How does a small helical protein hold on to a surface where greasy side chains sit among polar and charged ones? It has to cover the former without leaving the latter short of partners. That was the problem posed by this site on a hydrogenase maturation protease from Lysinibacillus.

The target's sequence was: MEKVIVLGIGNRLMMDDGIGIYLVEEMMRDASAQNIQYIIGESDIDYCIQQIENATFVIIIDCTITGGQPGEITIHSLDYLVVSRSFDFSVHNLHLFQVLYQLRNQIKGYLIGIEPYKISFNFGLSKVIENKRNEIEKNVKEVIQQLINIA

The starting minibinder, of 91 residues, was: MRELDREDYEFMFRLASIVAEIVKRRIEDPEEKKEVLKKAAEILAELYEERGDQRERVEAFVRKLFEDFSPEEILGIDVSSVEELFELVEQ

Modelled complex:
């Protein structure tokens, strides 16, 4: 039985950039799936790499800026993400995505991105994203299950 | 309101990332973590609006953070040396 890692990354000091962390924390508390390991990576990229380097399937939850509506969810295969260079949304996470690309023959990877309302020096989510938090969590859980079913 | 150039924003964002990383590694109590992170974010927001070079911002950040927290609570962050924190942000 392969273990799926769901990794929350971001920065709690940067408002909606923390959404991936908070969602994984919530899913961790409600976890009933026996084959999913939830990891809180935050912005500690070396720790994230240590946690995933022996995995076979990784799903990253992160804040992404794609021009969509606040709280909008997008799904990206990490194989195409690094090659296409279509994301300039997070400079601090590029190293993690490059490592996953280098390990792509061993680790299958996806990014679930959540569109922010605002990124600013502030602890905690914007009111806009906080008000959508339960809906976003429900939708992210559905996407995770969908991705696991097609792996 | 002053617009900072991209380089200043990226430096302050890296500073925030390193501070969040240190707090994650050194502080286990969830409520203590929240209090430190809240104060850190307030200081970063203030410093982002101020005029000054990047080293001066790190110096001010360290000074202001320790006004509210004991050195023992944060000693594992290694903020006793402004130069060490500045070097981490520049990497």
């Amino acid at each position: 039985m392969e273990k799926v890692i769901v990794l929350g990354i971001g920065n709690r000091l940067m408002m909606d950039d923390g959404i991936g962390i908070y969602l994984v924390e919530e899913m961790m508390r409600d976890a009933s799936a026996q084959n999913i390991q939830y990891i809180i990576g935050e912005s500690d990229i070396d720790y994230c790499i240590q946690q995933i380097e022996n995995a076979t399937f990784v799903i990253i939850i992160d804040c992404t800026i794609t021009g969509g509506q606040p709280g909008e969810i997008t799904i990206h295969s990490l194989d195409y993400l690094v090659v296409s260079r279509s994301f300039d949304f997070s400079v601090h996470n590029l190293h993690l995505f490059q490592v996953l690309y280098q390990l792509r023959n061993q680790i299958k990877g996806y990014l679930i991105g959540i569109e922010p309302y605002k990124i600013s020096f502030n602890f905690g989510l914007s009111k806009v994203i906080e008000n959508k938090r339960n809906e976003i969590e429900k939708n992210v859980k559905e996407v995770i299950q969908q991705l696991i079913n097609i792996a | 309101m002053r617009e900072l150039d991209r380089e200043d924003y990226e430096f302050m964002f890296r500073l925030a990332s390193i501070v969040a990383e240190i707090v994650k590694r050194r502080i286990e109590d969830p409520e203590e973590k929240k209090e430190v992170l809240k104060k850190a974010a307030e200081i970063l927001a203030e410093l982002y609006e101020e005029r000054g070079d990047q080293r001066e911002r790190v110096e001010a950040f360290v000074r202001k953070l320790f006004e509210d927290f004991s050195p023992e609570e944060i000693l594992g962050i290694d903020v006793s040396s402004v130069e060490e924190l500045f070097e981490l942000v520049e990497q």

Every structure and outcome here reflects a computer model's view of the interface, and none was measured in a lab.

At the start, the binder's first helix lay against target L13, M14 and H92 and hydrogen-bonded to N11 and S43, while its second helix covered target F121 and F123. Each trial was compared with the best design so far, which I'll call the baseline.

Trial 1 made V19F in the first helix, where the valine rested against target L13. Relative to the baseline, the result was predicted to be an equivalent binder, and it was not kept. The phenylalanine only grazed L13, so its extra bulk apparently went unused.

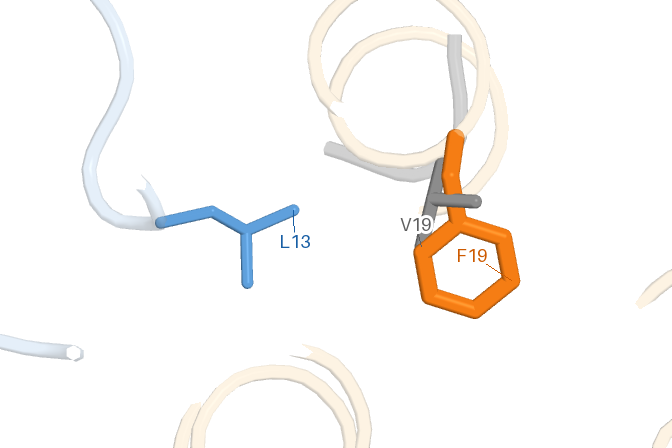
V19F beside target L13, with the old side chain gray, the new one orange and the target blue. Each close-up shows one of several predicted models, with close polar atoms joined by dashes; only those that persist from model to model count as bonds in the text.

Trial 2, L4P, changed a binder loop residue with no lasting target contact. The model's guess was that binding was unchanged, and the baseline stayed. Proline made no steady contact either, and a new salt bridge between binder R25 and target D44 brought no evident benefit.

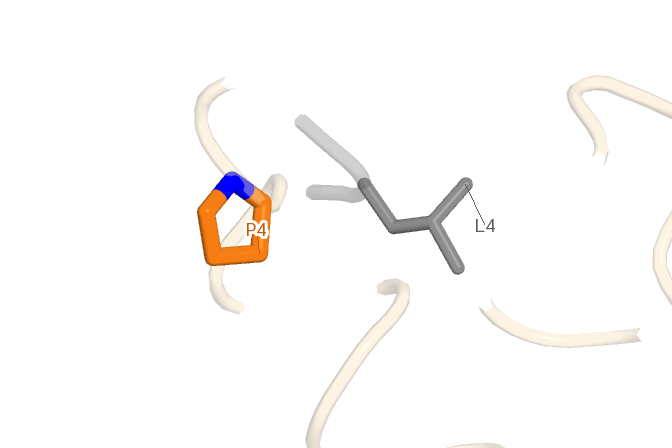
L4P, with no target residue near enough to draw.

Trial 3 combined M12W and A16H in the first helix. The methionine had touched target F121, and the alanine sat against L13 and M14. This variant was predicted to bind far less tightly and was discarded. Neither new residue could be placed with confidence. Crowding by the larger rings seems plausible, but I can't assign it to either mutation.

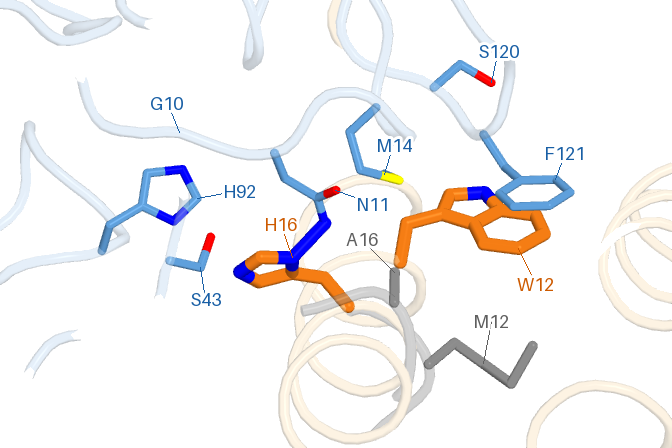
M12W and A16H among target residues including N11, M14, H92 and F121.

Trial 4 paired S17R with A45M. The serine, in the first helix, hydrogen-bonded to target N11 and S43, while the alanine, in the second, just brushed F121. The prediction was a probably neutral change, so neither was retained. Arginine lay against target H92 without those hydrogen bonds, and methionine reached F121. Added packing may have offset lost polar bonds.

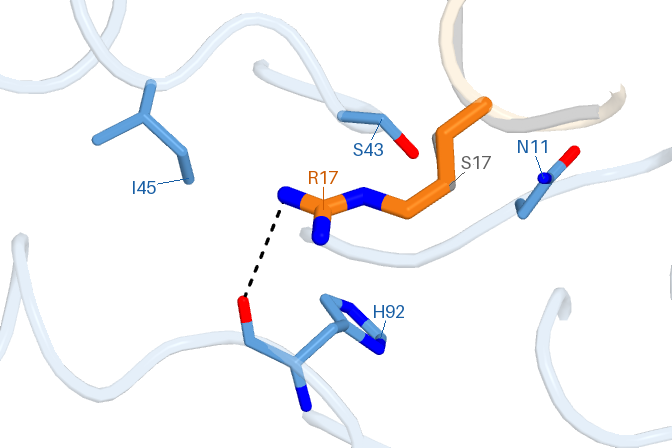
S17R with target N11, S43, I45 and H92.

Trial 5 brought R25E and K33R. Binder R25, in the first helix, skimmed target D44, and K33, in the second, sat near the similarly positive target R12. The pair was predicted to weaken binding and was dropped. Neither replacement held a steady contact. A glutamate near acidic D44 might be unwelcome, though that mutation was never tested alone.

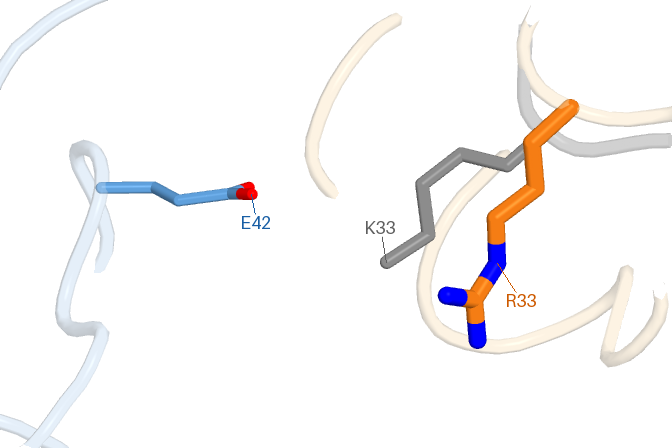
K33R with target E42.

Trial 6 coupled K33R, again replacing the lysine near target R12, with F13Y, whose phenylalanine in the first helix touched target M14 and H92. The design came out as the baseline's equal in predicted binding and was set aside. R33 found no regular partner. Tyrosine kept both contacts and added hydrogen bonds to target D17 and, through backbone, N11. However, binder S17 lost its bond to N11, and binder A16 and E21 lost packing, perhaps cancelling the gains.

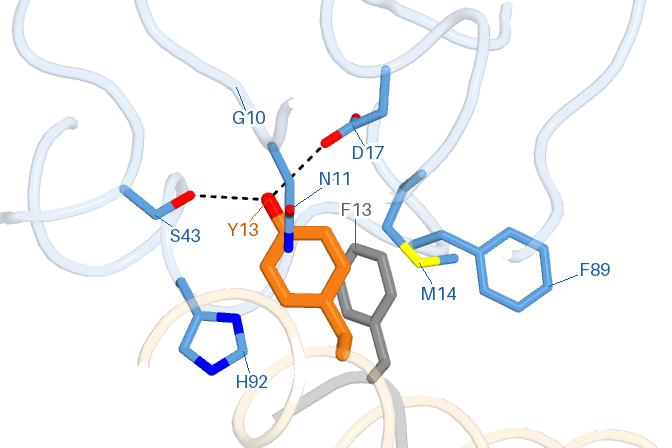
F13Y among target residues including N11, M14, D17 and H92.

Trial 7, S17D, returned to the serine that bonded to target N11 and S43. The model suggested stronger binding, and this became the baseline. Aspartate hydrogen-bonded to target N11 and H92 and nestled against S43. Binder Y9 and F13 gained contacts with target F89 and I119 respectively, while A20, E21 and K24 farther along the helix each lost some packing. A short hydrogen-bond acceptor seemed to suit this polar spot better than serine or the long arginine.

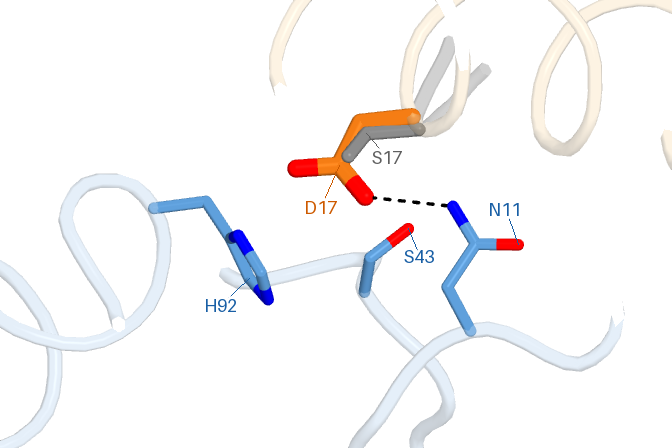
S17D with target N11, S43 and H92.

Trial 8 tested K33R alone, at a lysine that by now had no consistent target contact. The variant was predicted to bind more tightly and was carried forward. Arginine had no such contact either, so the interface contacts don't explain the gain. Its earlier appearances had involved other mutations and a different baseline.

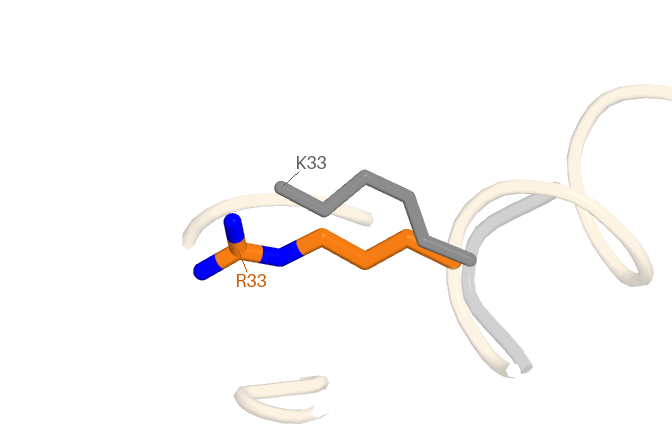
K33R, with no target residue within drawing distance.

Trial 9, I22K, put a charge on a first-helix position that did not engage the target. It was computed to be roughly neutral and was not adopted. Lysine also stayed out of the interface, which probably explains the indifference.

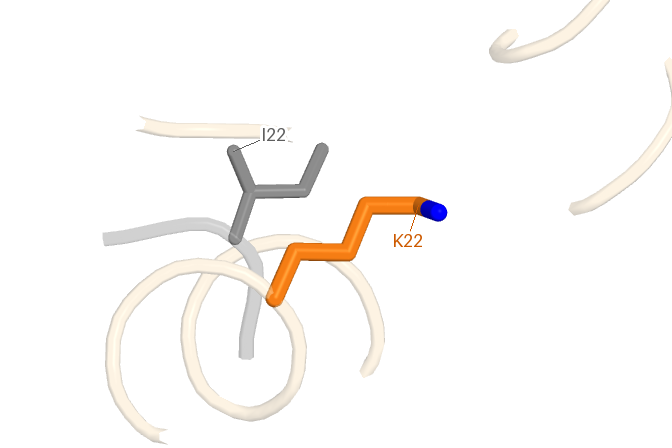
I22K, with no target residue close enough to show.

Trial 10 made Y48L in the second helix, where the tyrosine leaned on target F121. The calculation predicted weaker binding, so tyrosine stayed. Leucine still touched F121, but binder A45 lost its contact with that ring, and binder E21 came near the like-charged target D44. The smaller side chain may have let the helices settle less favorably.

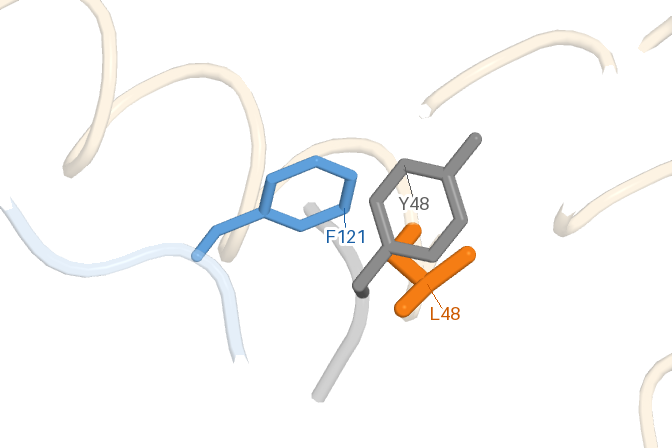
Y48L beside target F121.

Trial 11, K34P, replaced a second-helix lysine lying against target F123. Relative to the baseline, it gave a poorer predicted binder and was rejected. Proline preserved the contact, so I suspect the backbone: proline lacks the amide hydrogen that a helix uses to bond to itself.

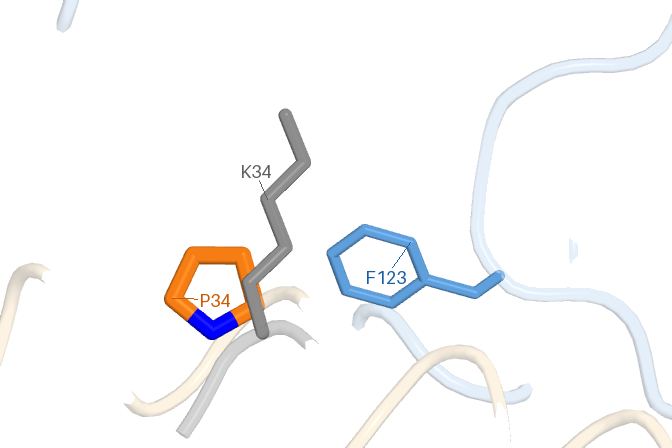
K34P beside target F123.

Trial 12 made D53E and Q54N in a binder loop, where neither residue had a stable target contact. The model's estimate was that binding strengthened, and both joined the baseline. The new residues also stayed off the target. Elsewhere, binder L15 gained packing with target F121, while A41 lost it with F123 and A45 with F121. Those shifts offer no clear explanation, and neither mutation can claim the credit alone.

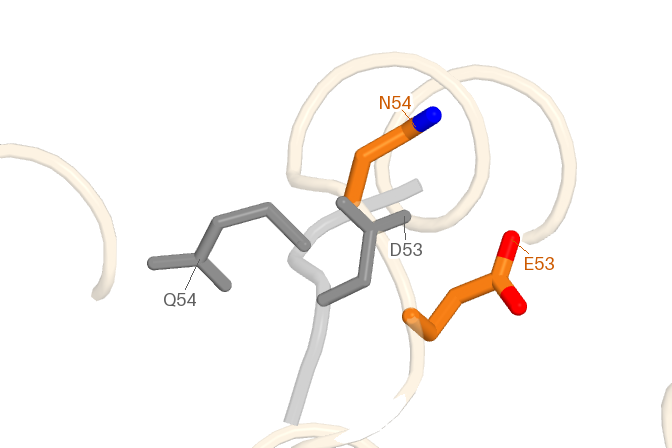
D53E and Q54N, with no target residue near enough to draw.

Trial 13, A45W, enlarged the second-helix alanine that only grazed target F121. This variant was expected to bind about as tightly as the baseline and was left behind. Tryptophan did settle against F121, as methionine had, suggesting that more contact from this position was worth little.

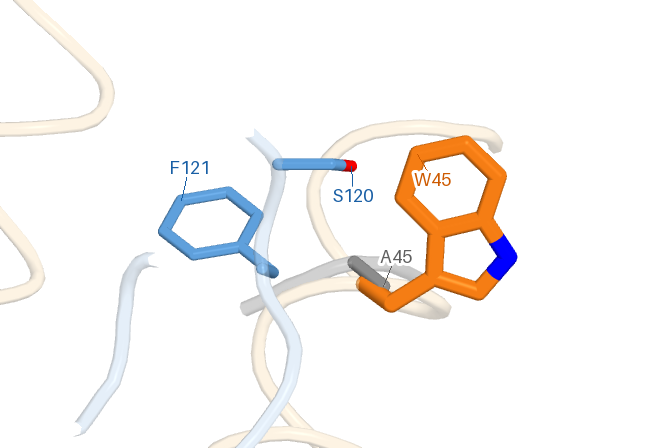
A45W with target S120 and F121.

Trial 14 combined E10G, at a first-helix glutamate then without a steady partner, and K34E, at the lysine on target F123. The computed verdict was probably a much worse binder, and both were dropped. Glycine made no lasting contact, E34 still touched F123, and binder Y9 lost target I119. Glycine could have loosened the helix, or the charge reversal could have hurt; the trial did not separate them.

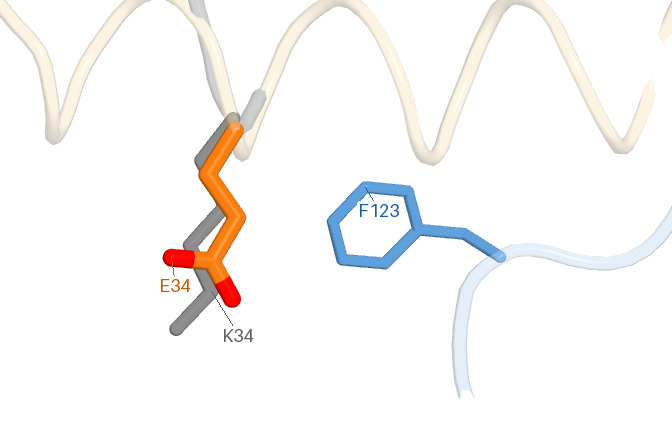
K34E beside target F123.

Trial 15 was R6P, early in the first helix. The arginine hydrogen-bonded to the backbone of target R85, despite their like charges. The mutation was predicted to weaken binding greatly and was not kept. Proline had no dependable contact, although binder F13 picked up target H92. Losing the hydrogen bond, perhaps along with distortion of the helix, was the likely cost.

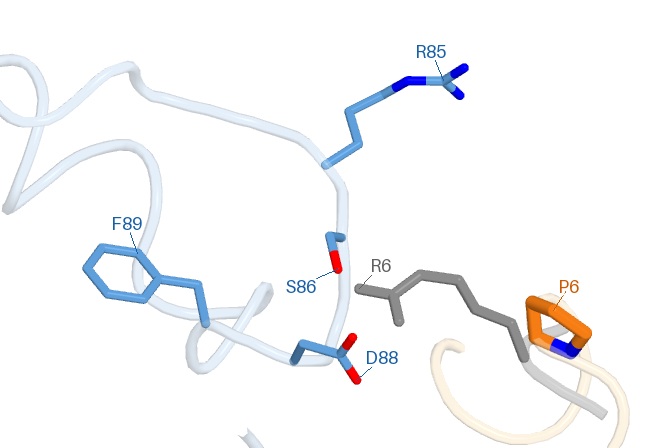
R6P with target R85, S86, D88 and F89.

Trial 16, A20L, changed a first-helix alanine just within reach of target N11, L13 and S43. It made a better predicted binder and became the baseline. Leucine packed against L13, plausibly covering hydrophobic surface that alanine had left open. Binder F13 also met target N11, and binder E49 bonded to S120, while A16 lost a backbone bond to N11 and Y48 its packing with F121.

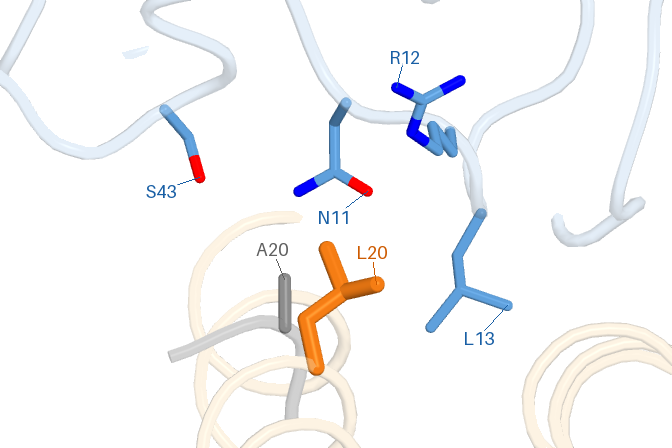
A20L with target N11, R12, L13 and S43.

Trial 17, E10Y, replaced a glutamate that in this baseline formed a salt bridge with target R85. The prediction pointed to weaker binding, so glutamate remained. Tyrosine touched target V91 instead. Binder A41 and Y48 regained their contacts with the target's phenylalanines, but F13 came off N11, L20 came off L13, and E49 lost its bond to S120. The new packing apparently could not repay those losses and the missing salt bridge.

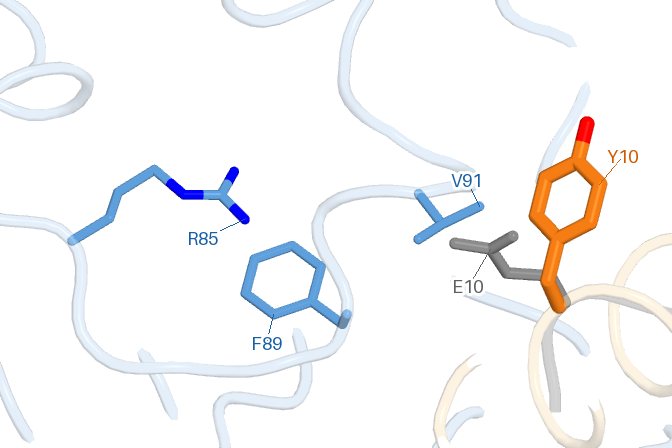
E10Y with target R85, F89 and V91.

The best design was therefore the one from trial 16, carrying S17D, A20L, K33R, D53E and Q54N. It was predicted to bind far better than the start, with a confidently modelled interface.

Its sequence was: MRELDREDYEFMFRLADIVLEIVKRRIEDPEERKEVLKKAAEILAELYEERGENRERVEAFVRKLFEDFSPEEILGIDVSSVEELFELVEQ

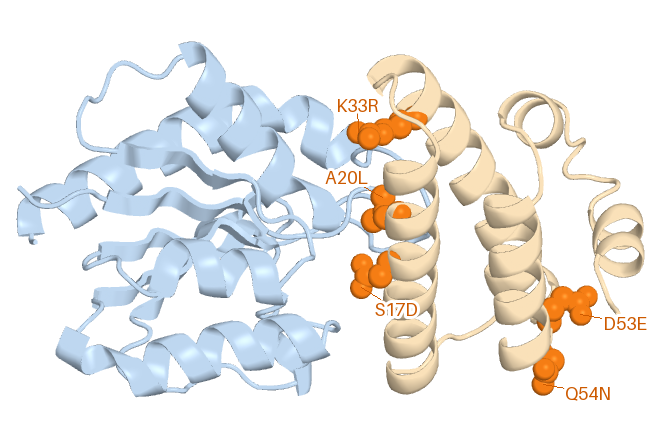
The whole final complex, with the target pale blue, the binder pale orange and the side chains that differ from the start as orange spheres.

So what did this target want? The predictions favored a first helix with a hydrophobic face: aromatic Y9 and F13 against target F89 and I119, M12 and L15 against F121, a small A16 against L13 and M14, and aliphatic V19 and L20 against L13. They also favored polar anchors on that helix, with binder D17 bonding to target N11 and S43, and binder R6 and E10 holding target R85 by its backbone and its charge.

On the second helix, binder K34, L37 and K38 covered target F123, A41 met N122, L44 met F121, and E49 bonded to S120 and the backbone of F121. Tyrosine was preferred to leucine at binder position 48. Binder R33 and the E53 and N54 pair were favored too, for reasons the contacts did not reveal.

The predictions argued against proline at binder position 6 or 34, tyrosine at 10, and the combinations M12W with A16H, R25E with K33R, and E10G with K34E. Extra bulk brought no predicted gain at 19 or 45, whereas at 20 it paid off, where a leucine could reach target L13.